Nanobody swaps at a helix and loop site on a DUF1330 protein

An arginine on a loop, with acidic residues close by, marks the site studied here on a DUF1330 domain-containing protein from Gammaproteobacteria. The rest of the site is helical and mixes hydrophobic and polar side chains. All structures and binding outcomes here are computed, and none is measured.

Target: MDVLNQLYPSDSQMDRLKNSPNSGEIHLLNLFKFREQAEYADGRESTLTGREAYDLYGQPMANILKKYGAEVVFYSEITGLILGQVDDLWDSFVIVKYPSRKALLEMTSSEEFKALSIHREAGLAGQLNIETKAP

Starting nanobody: EVQLVESGGGLVQPGGSLTLSCAASGFTVSDAYMAWYRQAPGKKRELVAYIYYNGILEYMKSVKGRFTISRDNAKNSVYLQMNSLRAEDTAVYYCAAFDLDTADLYWGQGTLVTVSS

Structure prediction before any mutation:
């Protein structure tokens, strides 16, 4: 199974969100892979590790999420495989509950989210963001 | 009510210096993400420097070594010391504050810096 971690939705993934925004409650599983060293899009030199740069964005995210009716459900560091194989295991994950895809779209379009996104981009090598729905 | 009041802009010759000040009220600068942005006419706004609550700070590559961000907790203020100014530093400079507790982003009104002979 090929895995391609990315920083942003593709055009078709974004179209899916925009075309069906009233999904009801969703749980998003985010699988993170951090850079070893921060790499800023504006070329600034940084002494931060990728995780340290990401944390400048990630630390306030719980409060940003609340403004949009969302919340962190569970967060943990990934320490190994009990079963299965993958070429490059992710570093950590978070499960975030949103009341709908619309709430996700509104949050990611907000000025407060965008203001810290430079740090997210500097810290992440990439991620998967997987939509799920509770039974 | 949160307010950010910038001051210290003006006209300066190349190689000169200015100190920009950002006086904050309604929150504590030592508990926030504080940043200076600038925007030249016809260009995108860019992050010049930031200082995080825990003391982490960084600079845009073109200003590193010439500009210094600092904060004074007693005055609830953030500063940008700009040395060795160049024509390309001409812009409106904005103070921004991200209150980490409320997740609110605040902007000052901007102060114009013109570097010209």

Numbering is sequential along each chain, not by an antibody scheme. Initially, binder Y33, Y50 and Y52 together cover target L56, L116 and H119, while CDR3 lies across target P60, N63, I64, K67 and the stretch from E111 to L116. Each mutant is compared with the parent, the best design up to that point.

(1) Y52G+I56W+F98E is predicted to impair binding severely. In the parent, binder Y52 and I56 in CDR2 rest on target L56 and L48 respectively, and F98 in CDR3 meets target P60, I64, E112 and L116. The mutant cannot be placed reliably. Removing a ring, adding bulk and bringing an acid near target E112 could each contribute.

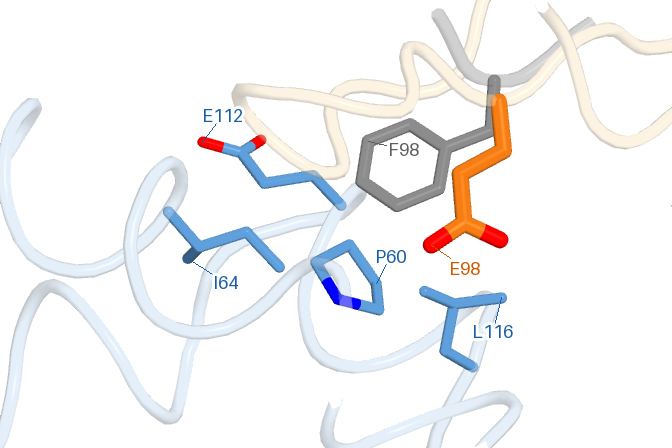
F98E laid onto the parent's pose, with the old side chain gray, the new one orange and target P60, I64, E112 and L116 blue. Only one of the repeated predictions is pictured each time, with dashes for its possible hydrogen bonds; the text goes by what most predictions agree on, which may be fewer bonds.

(2) With I56W+Y59Q+A103V, computed binding goes down sharply. Binder A103 in CDR3 originally fits against target N63 and I64, while Y59 in CDR2 only grazes target R44. No dependable pose emerges. Crowding by tryptophan or valine is plausible, but neither swap is isolated.

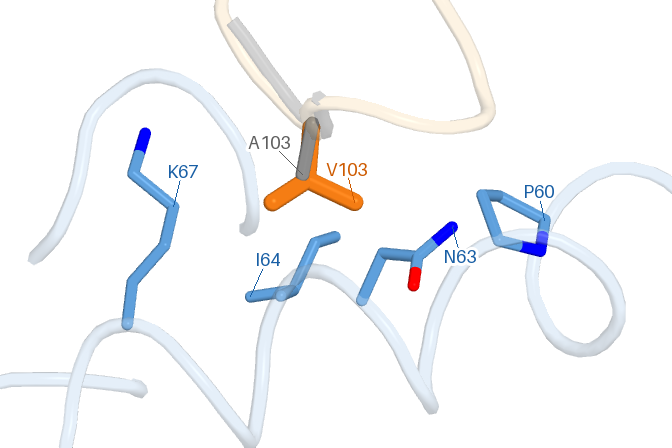
A103V laid onto the parent's pose, near target P60, N63, I64 and K67.

(3) Predicted affinity is much lower for Y52H. The parent's tyrosine lies against target L56 and hydrogen bonds to its backbone, whereas the mutant's placement is uncertain. A shorter, more polar ring may be a poor substitute beside this leucine.

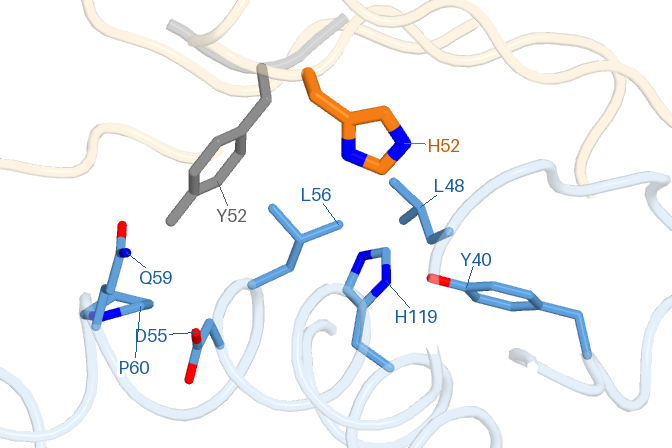
Y52H among target residues including D55, L56, Q59 and P60.

(4) Y50N is predicted to diminish binding greatly. This CDR2 tyrosine spans target L56 and H119, while asparagine merely brushes target R44. Binder Y33 shifts from target H119 to L56, and target R44 trades a hydrogen bond with binder L47 for one with Y52. The large ring probably supplies packing that a small amide cannot.

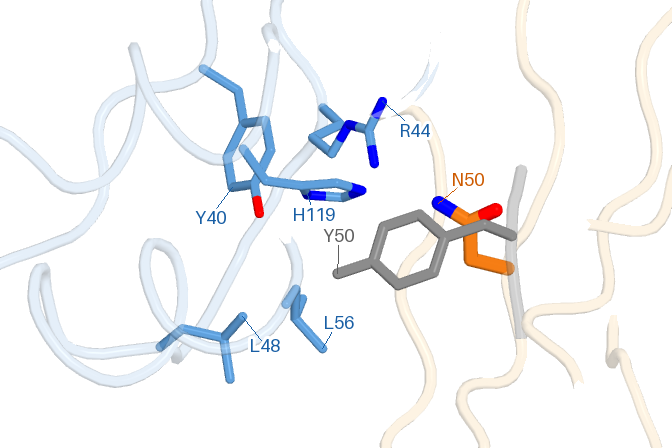
Y50N with target Y40, R44, L48, L56 and H119.

(5) Computed binding goes up with A103G, which becomes the parent. Glycine keeps the backbone hydrogen bond to target K67 but gives up alanine's contacts with N63 and I64, and binder L105 loses touch with target A115. These losses do not explain the gain, though glycine may let CDR3 bend with less strain.

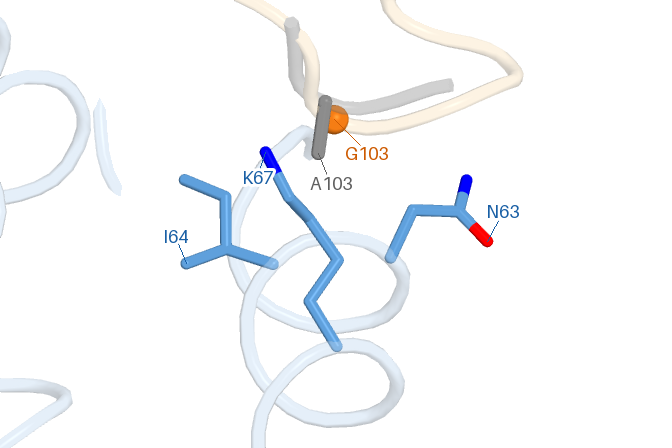
A103G beside target N63, I64 and K67.

(6) For E58D+F98Y+D104L, predicted binding is greatly reduced. In the parent, binder E58 in CDR2 hydrogen bonds to target S46, and D104 in CDR3 forms a salt bridge with target K67. The mutant has no trustworthy pose. Leucine cannot pair with a charge, and tyrosine adds a hydroxyl in largely hydrophobic surroundings, but their effects cannot be separated.

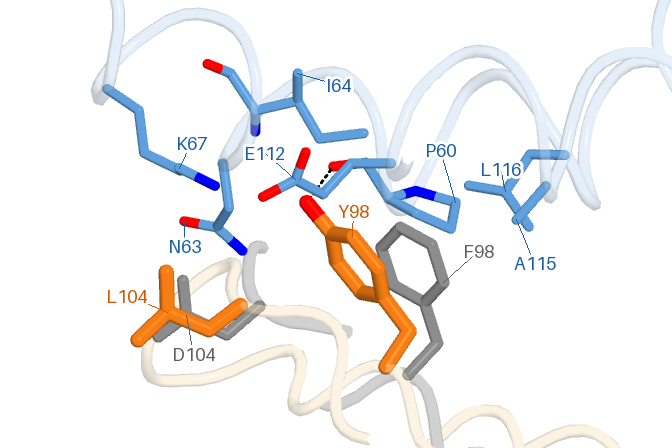
F98Y and D104L with target residues including P60, I64, K67 and L116.

(7) F98I is predicted to boost binding and is carried forward. Of the ring's contacts with target P60, I64, E112 and L116, isoleucine retains only the last. A smaller hydrophobic side chain may sit more comfortably between the helices, although the contacts alone do not show why.

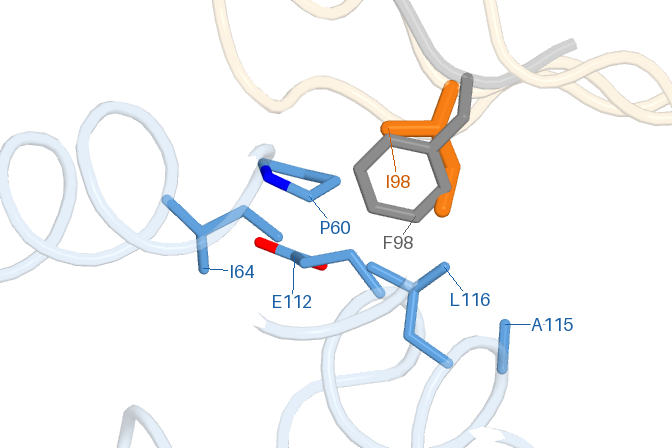
F98I amid target P60, I64, E112, A115 and L116.

(8) Predicted affinity is lower with E58D+L100V+D104N, so the parent stays. Binder position 58 exchanges target S46 and L48 for a salt bridge to R44. In CDR3, V100 keeps the backbone hydrogen bond to target N63 but loses leucine's contact with P60. Two salt bridges give way to hydrogen bonds, from binder 104 to target K67 and from binder K64 to target E45. Together, the losses may outweigh the new pairing.

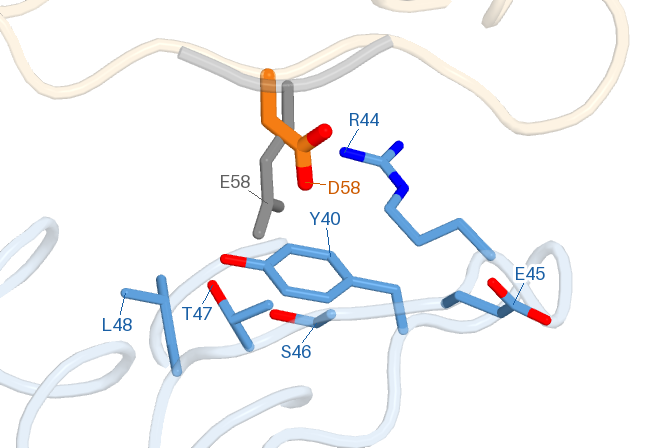
E58D near target residues including R44, E45, S46 and L48.

(9) With L105Y, computed binding goes down steeply. The CDR3 leucine lies against target E111 and E112, and tyrosine keeps both while adding A115. The contacts leave the drop unexplained, though the larger, more rigid side chain may fit this helix poorly.

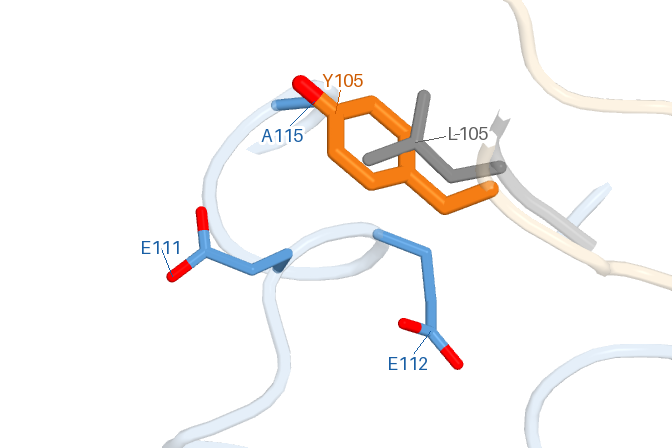
L105Y against target E111, E112 and A115.

(10) E58N+I98N+L105Y is predicted to impair binding heavily. The parent's I98 rests on target L116 and its E58 on S46 and L48, but the mutant's contacts cannot be assigned. L105Y is already damaging alone, and a polar amide facing target L116 may add to the cost.

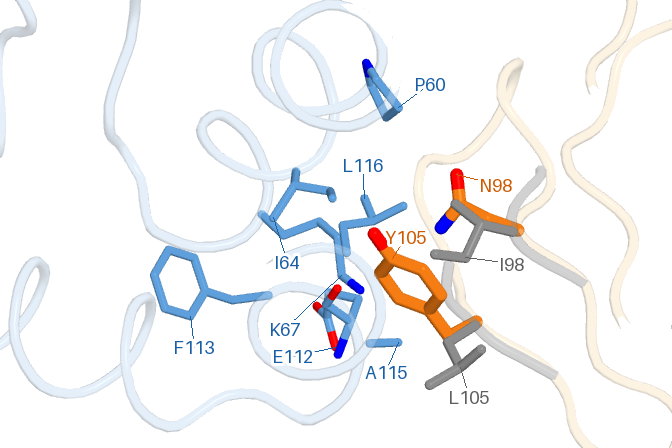
L105Y and I98N laid onto the parent's pose, near target residues including I64, E112, A115 and L116.

(11) Predicted binding is improved by Y52A+Y53W+E58D, and all three swaps enter the parent. Alanine largely withdraws from target L56, which binder W53 and I56 now cover. W53 also reaches target P60 and preserves the hydrogen bond to Q59. Binder D58 leaves target S46 and L48 for a salt bridge with R44, and the backbones of binder Y59 and K61 hydrogen bond to target R44 and D42 respectively. Binder L47 releases target R44, and binder K64 loses its salt bridge to target E45. Tryptophan may compensate for the missing Y52 ring, which would fit the result for Y52H, but no swap can be credited alone.

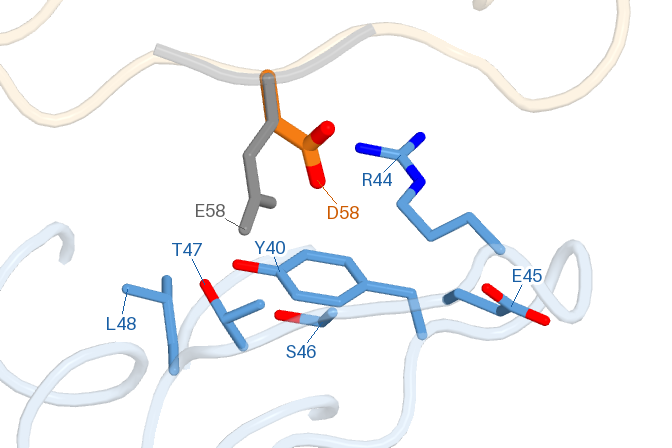
E58D with target Y40, R44, E45, S46, T47 and L48.

(12) Y50N+L100F+D101Q is predicted to diminish binding. Binder F100 and Q101 retain the backbone hydrogen bonds to target N63, and F100 touches Q59 as well as P60. Binder N50 abandons target L56 and H119 to hydrogen bond with R44, while the D58 salt bridge and the Y59 and K61 backbone bonds disappear. Given mutant 4, Y50N is the likeliest cause.

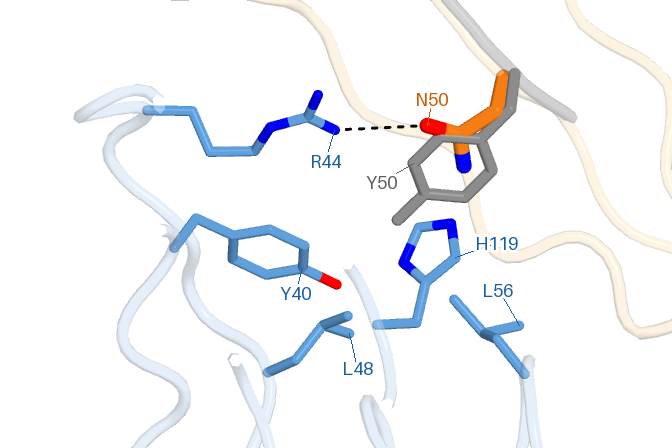
Y50N near target residues including R44, L56 and H119.

(13) Predicted binding is essentially unchanged by T102S, and the parent is kept. Both side chains only skim target N63 and K67, suggesting that the methyl group at this CDR3 position matters little. Binder L100 loses its contact with target P60 at no evident cost.

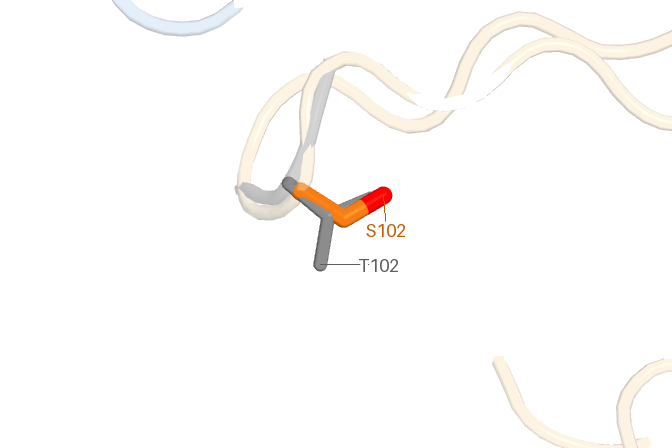
T102S, with no target residue close enough to be drawn.

(14) For D58P+Y59R+D104F, predicted affinity is far lower. Both swapped aspartates lose their salt bridges: P58 scarcely reaches target T47, and F104 simply leans on K67. Binder R59 finds no steady partner, and K61 lets go of target D42, although binder L47 regains target R44. Lost charge pairing and a backbone constrained by proline are plausible causes.

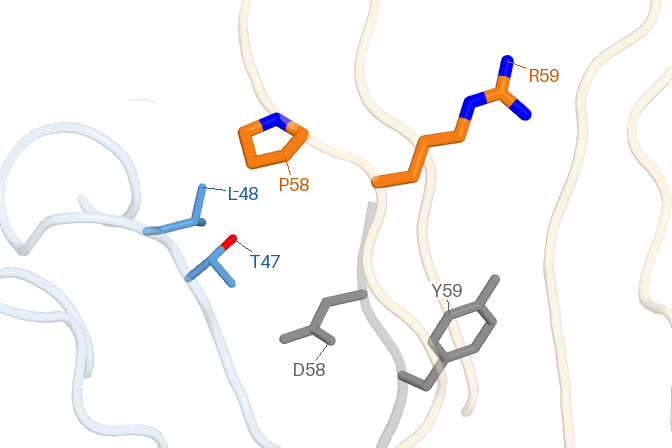
D58P and Y59R near target T47 and L48, with the parent laid onto the mutant's pose.

(15) D101V leaves computed binding about level and is not adopted. This CDR3 position hydrogen bonds to target N63 through its backbone in both designs, which probably explains why a hydrophobic side chain can replace an acid.

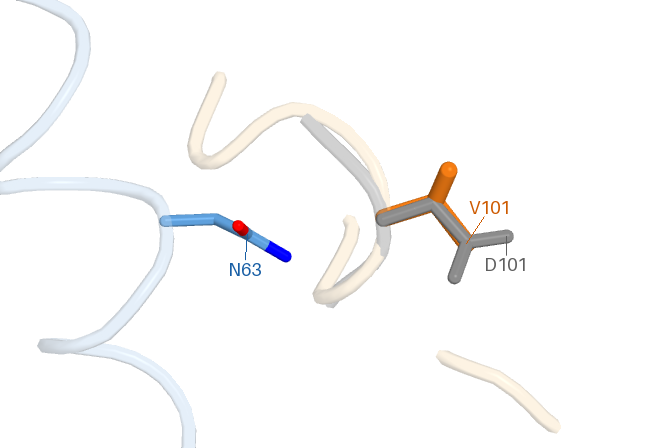
D101V beside target N63.

(16) With D104N, predicted affinity is about the same, and the parent stands. The salt bridge to target K67 becomes a hydrogen bond, so a neutral polar partner appears sufficient. This also makes D104N a less likely cause of the decline in mutant 8.

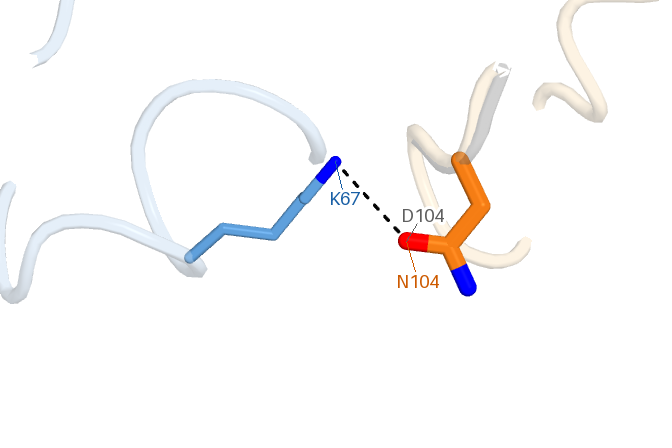
D104N beside target K67.

The best design overall is mutant 11, which carries Y52A+Y53W+E58D+F98I+A103G relative to the start. Its predicted affinity is much higher than that of the starting nanobody, and its interface is modelled with confidence.

Final nanobody: EVQLVESGGGLVQPGGSLTLSCAASGFTVSDAYMAWYRQAPGKKRELVAYIAWNGILDYMKSVKGRFTISRDNAKNSVYLQMNSLRAEDTAVYYCAAIDLDTGDLYWGQGTLVTVSS

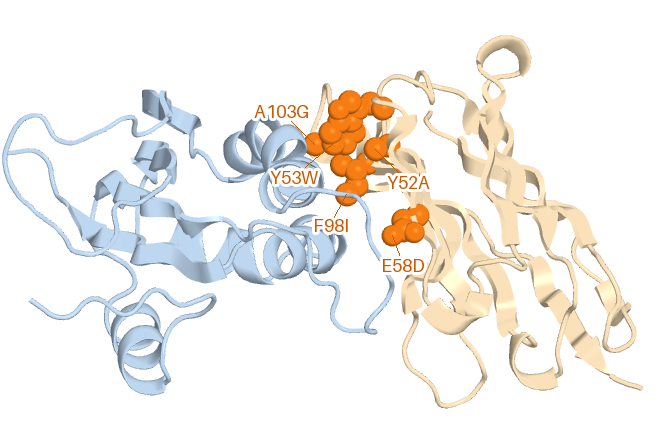
The final complex, with the target pale blue, the binder pale orange and the side chains that differ from the start as orange spheres.

The predictions favor aromatic cover for target L56, P60, L116 and H119, supplied by binder Y33, Y50 and W53, with the most direct evidence for Y50. Alanine at 52 is accepted in combination with W53 and D58. At the target loop, the favored arrangement pairs binder D58 with target R44, supported by backbone hydrogen bonds from binder Y59 and K61.

In CDR3, the predictions prefer isoleucine to phenylalanine at 98, glycine to alanine at 103 and leucine to tyrosine at 105. Either aspartate or asparagine at 104 suits target K67, and positions 101 and 102 tolerate the single swaps tried. The swaps to avoid are asparagine at 50, histidine at 52 and tyrosine at 105. Tryptophan at 56, proline at 58 and polar side chains at 98 also look unfavorable, though they appear only alongside other swaps.